The starting design is a 64-residue minibinder with two helices, modelled against a YwqK family antitoxin from Glycomyces.

Target: MGQEELTDTSAMPRVPDDDLDVDGDQRFSYEGRRFTGIGFEENRGGGRDEIAYRDGYQHGPARTIAADGTVLVEDWYCKAFRHGVSRQFRPDGSLAAAVAYDGGTVVWRVAFDGGVATEQWALPSDAPEQESIAKTRTVYDLPPVPGPSAAASLGVH

Starting binder: MAKKRDYRPALKKLIEKIEKYAEEFKKYAKAEDYDAADEALFYLKTYIKFLRNIWPLVLRRYRR

The binder's N-terminal loop and first helix lie along target D17 to F28. Its second helix runs from target K135 and Y140, past F81, to the acidic E41 and D49. All structures here are computed, so read every binding effect as a prediction.

Each candidate adds substitutions to the template, the best design so far, and is compared with it. Only an improvement replaces the template.

Problem: Does T46Q reduce the binder's predicted affinity?

Solution: No, it seems steady. In the second helix, threonine rests against target F81 and Y140. The longer, polar glutamine keeps only Y140, at little apparent cost.

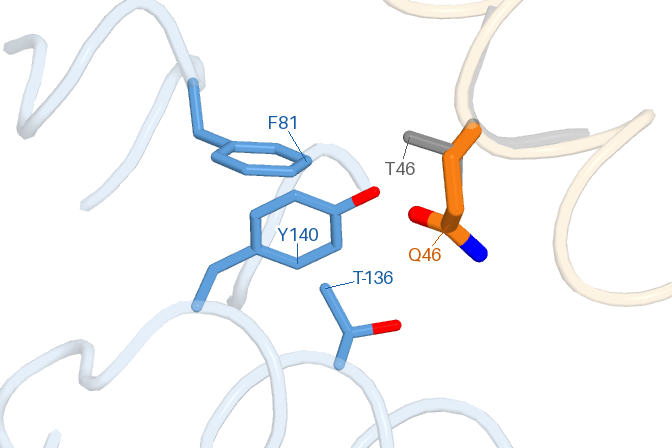
T46Q near target F81, T136 and Y140, with the old side chain gray, the new one orange and target residues blue. Only one of the repeated predictions is pictured each time, with dashes for its possible hydrogen bonds; some don't hold up in repeat predictions, and the text doesn't count them.

Problem: Would the binder be expected to bind better or worse after K13V/F42L/N53F?

Solution: Far worse, with no reliable placement on the target. The substitutions remove a salt bridge to target D25, an aromatic ring against target K135, T136, V139 and Y140, and an amide bonded to target A80's backbone. Their individual costs cannot be separated.

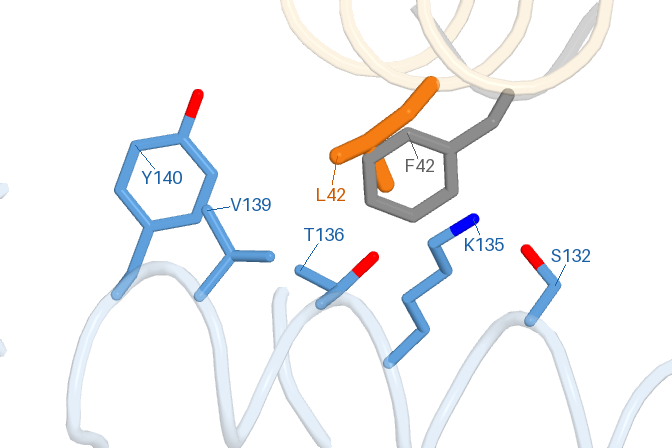
F42L beside target K135, T136, V139 and Y140.

Problem: Tag the prediction for R5K/A10V/T46M: better, worse or tie.

Solution: Worse, by a wide margin. Binder K5 keeps the salt bridge to target D17 but loses the backbone hydrogen bond. Valine adds contact with target V22 and Q26, and methionine with T136, while binder L14 leaves Q26. Extra bulk may disturb the fit, though no substitution is isolated.

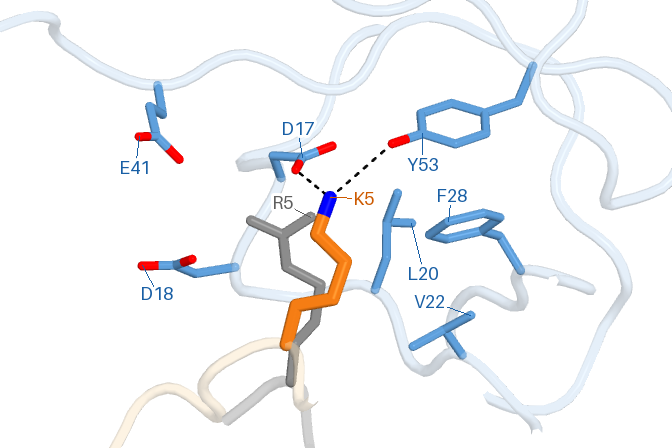
R5K near target D17, V22 and F28.

Problem: Good or bad for modelled binding: R64D?

Solution: Neither. Reversing the binder's last side-chain charge creates a salt bridge with target R44, while binder R61 loses one with target E41. The changes may offset each other.

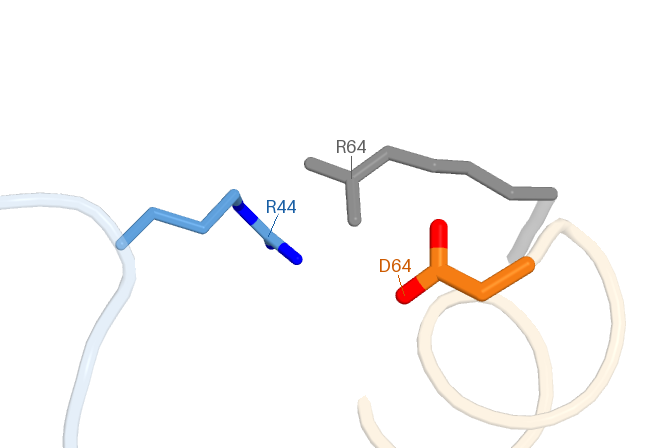
R64D beside target R44.

Problem: Does K49Q/F50K/N53H lower the computed affinity?

Solution: Yes, sharply. Binder positions 49 and 53 trade hydrogen bonds to the backbone of target G103 and A80 for bonds to T105, Q58 and Y77. Lysine at 50 loses target A80 and puts a charge beside F81, plausibly a poor exchange for an aromatic ring, though all three changes could contribute.

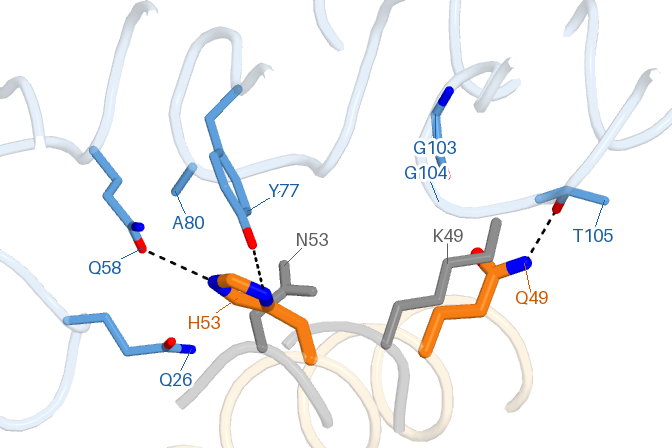
N53H and K49Q near target Q58, Y77, A80, G103 and T105.

Problem: Should A10V/T46W/R60K make predicted binding better or worse?

Solution: Much worse, and no dependable bound arrangement emerges. Tryptophan may crowd target F81 and Y140, where threonine fitted. However, A10V also appeared in an earlier steep decline, and R60K alters the partner of target E41 and D49, so the cause is unresolved.

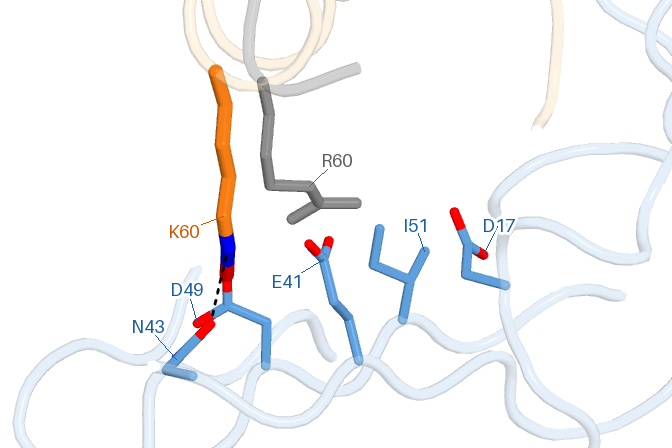
R60K near target E41 and D49.

Problem: Is R5A/D6T/R60E modelled as better, worse or a tie?

Solution: Worse. Alanine gives up arginine's bonds to target D17 and contact with F28, while position 6 stays peripheral. Glutamate at 60 replaces two salt bridges with a like charge near target E41. Removing positive charge from this acidic surface is a likely cause.

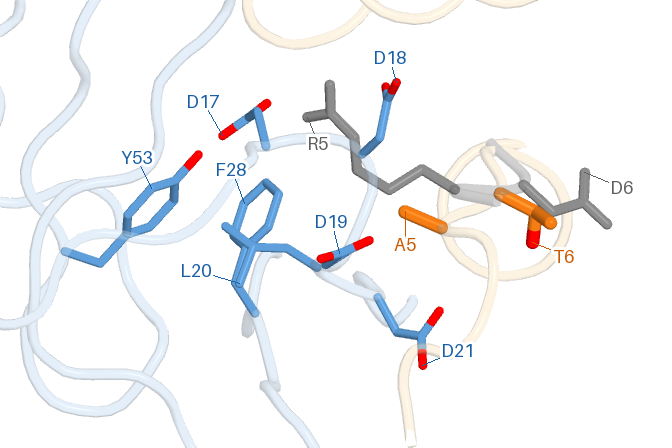
R5A and D6T near target D17, D18, L20 and F28.

Problem: Is F42Y good or bad for predicted binding?

Solution: Bad. The added hydroxyl hydrogen-bonds to target T136, but the ring shifts toward S132 and away from V139 and Y140. The polar bond apparently fails to repay the lost hydrophobic contact here.

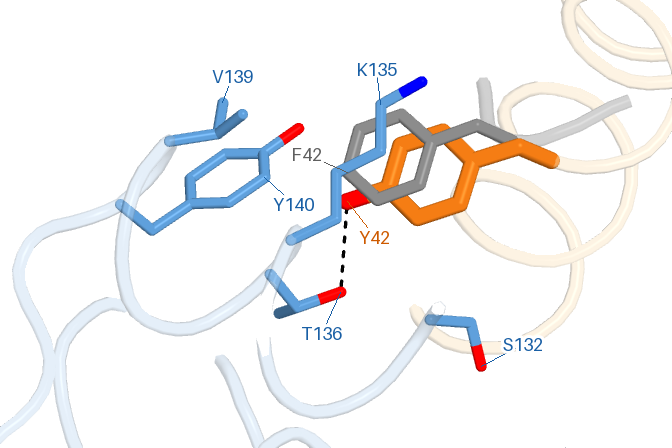
F42Y among target S132, K135, T136, V139 and Y140.

Problem: Is Y7R expected to reduce affinity?

Solution: No, it seems unchanged. This first-helix position exchanges contact with target V22 for a salt bridge to D17 and hydrogen bonds to the backbone of D17 and L20. Either chemistry appears acceptable.

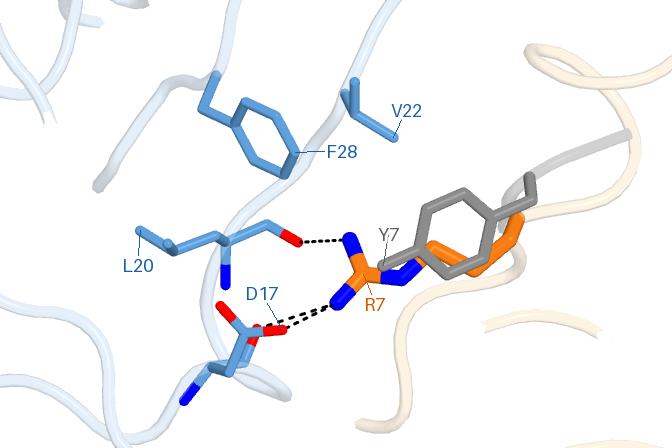
Y7R near target D17, L20 and V22.

Problem: Would modelled binding be better or worse after K49R?

Solution: Worse, apparently. Arginine keeps the charge and reaches target G104 and T105, but loses lysine's hydrogen bond to the G103 backbone. Glutamine lost it too, suggesting that lysine's slender tip suits this loop.

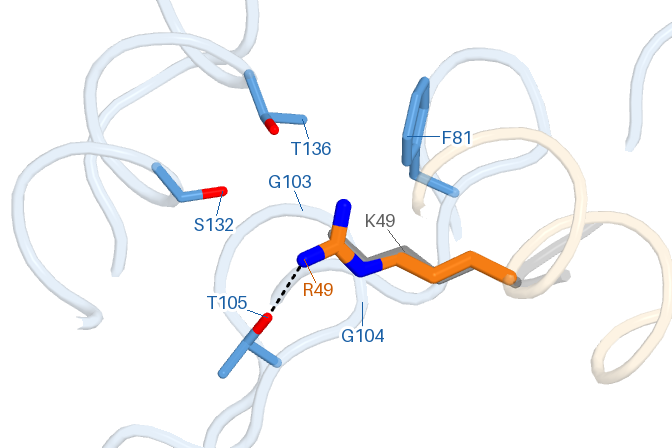
K49R beside target G103, G104 and T105.

Problem: Tag the computed outcome of K13G: better, worse or tie.

Solution: Better, and this candidate becomes the template. Glycine gives up the salt bridge to target D25, while binder P9 and A10 settle against target D23 and V22. Removing the long side chain may let the first helix sit closer. Binder R61's bridge to target E41 also disappears, as in many candidates, so that loss says little about outcome.

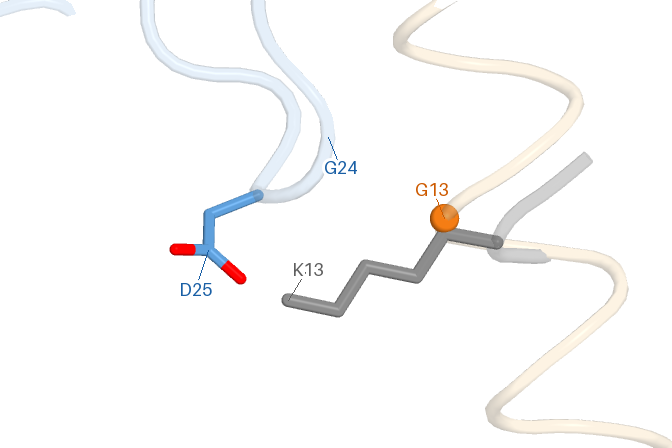
K13G beside target G24 and D25.

Problem: Good or bad for expected affinity: T46V/P56A/R60K?

Solution: Good, and all three are carried forward. Valine keeps threonine's contacts with target F81 and Y140 without the hydroxyl. Alanine makes no lasting target contact, but replacing proline may regularize the second helix. Lysine keeps the salt bridge to target D49 and drops the one to E41. Binder K49 now also reaches target G104 and T105. Each explanation is plausible, but no substitution can take sole credit.

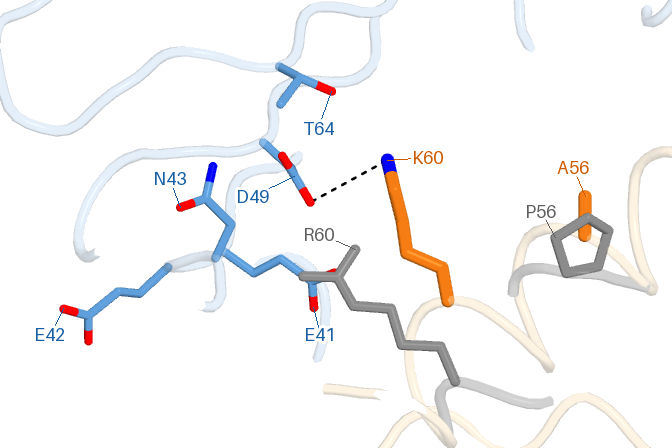
R60K and P56A, with target E41, D49 and T64.

Problem: Does D6L/F42Y/K60M weaken predicted binding?

Solution: No, it seems to hold. Leucine has no steady target partner, and methionine touches target D49 without a salt bridge. Tyrosine again trades target V139 and Y140 for hydrogen bonding to T136, now including its backbone. That extra bond or the changed surroundings may explain why the earlier penalty is not apparent.

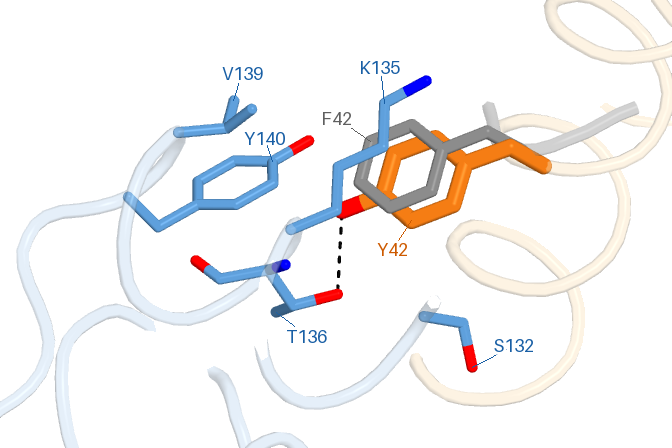
F42Y near target S132, T136, V139 and Y140.

Problem: Would R5K/K45R/R63K leave computed affinity better or worse?

Solution: Neither, it should be similar. Binder K5 retains the salt bridge to target D17 and hydrogen bond to Y53, though it loses backbone bonds. Position 45 only grazes target S132, and position 63 lets go of target R44. R5K is therefore tolerable in this setting.

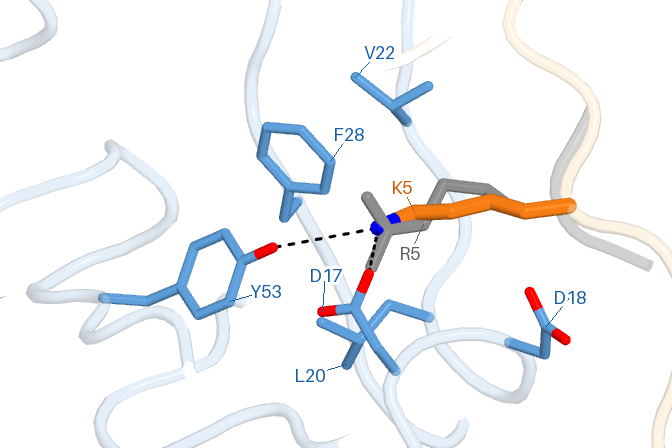
R5K among target D17, L20, F28 and Y53.

Problem: Tag Y43K by predicted binding: better, worse or tie.

Solution: Tie. Tyrosine only brushes target V139 and Y140, and lysine skims Y140. This edge position seems to contribute little, unlike its neighbour, binder F42.

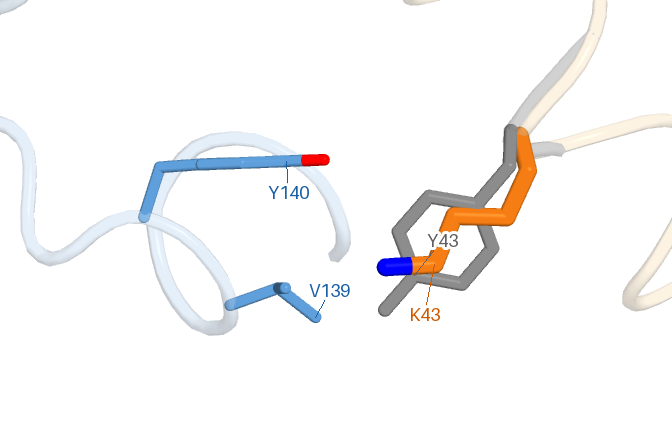
Y43K near target V139 and Y140.

Problem: Good or bad for binding in the model: F50T?

Solution: Bad. Phenylalanine spans target Q26, A80 and F81, whereas the small threonine hardly reaches Q26. New contacts near the binder's N-terminus do not compensate, suggesting that this site needs a large nonpolar side chain.

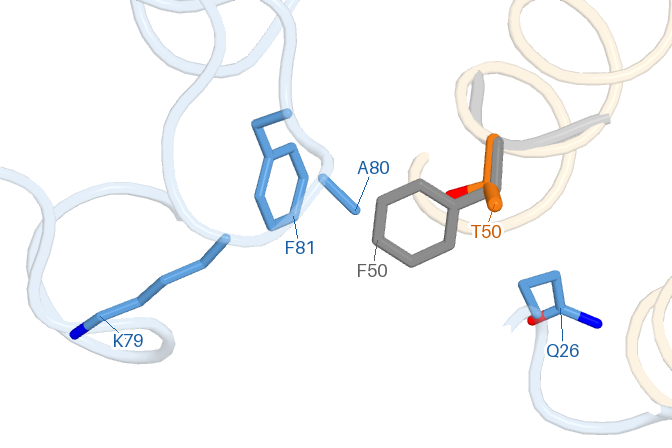
F50T near target Q26, A80 and F81.

Problem: Does R5V/V46I/R61S reduce the expected affinity?

Solution: No, it seems about level. Replacing the arginines removes their salt bridges to target D17, D18 and E41. Isoleucine keeps target F81 and Y140 and adds T136, while binder Y7 meets target V22 and F28. These hydrophobic gains may balance the losses.

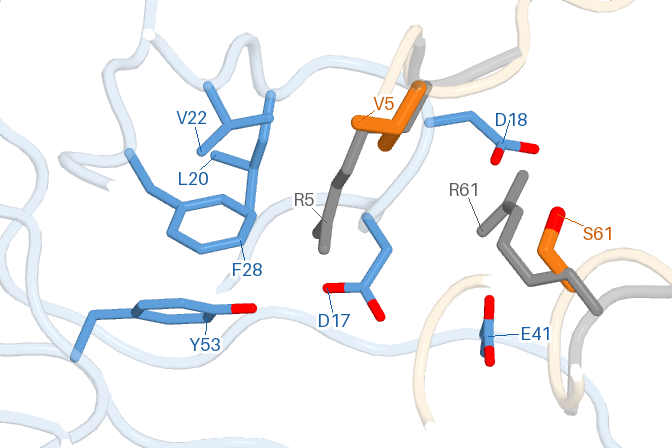
R5V and R61S near target D17, D18, F28 and E41.

The best design overall carries K13G/T46V/P56A/R60K. It is predicted to bind far better than the start, with a confidently modelled interface.

Final binder: MAKKRDYRPALKGLIEKIEKYAEEFKKYAKAEDYDAADEALFYLKVYIKFLRNIWALVLKRYRR

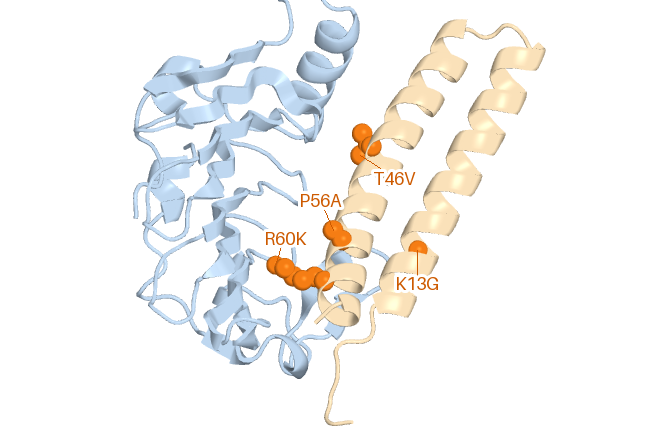
The final complex, with the target pale blue, the binder pale orange and side chains that differ from the start as orange spheres.

The predictions favor a nonpolar core on the binder's second helix: phenylalanine at 42 against target V139 and Y140, phenylalanine at 50 against target A80 and F81, and valine or perhaps isoleucine at 46 between them. Beside this core, they favor lysine at 49 for the target G103 backbone. Binder N53 and E39 pair with target A80 and K135, though neither is tested alone. On the first helix, glycine is preferred to lysine at 13.

Positive side chains at binder 5, 60 and 61 complement target D17, D18, E41 and D49, yet each can be replaced in some combination. Positions 7, 43 and 64 tolerate change. The predictions argue against threonine at 50, arginine at 49 and, in the starting design, tyrosine at 42. More tentatively, since these come only in combinations, they discourage valine at 10, methionine or tryptophan at 46, and negative charge at 60.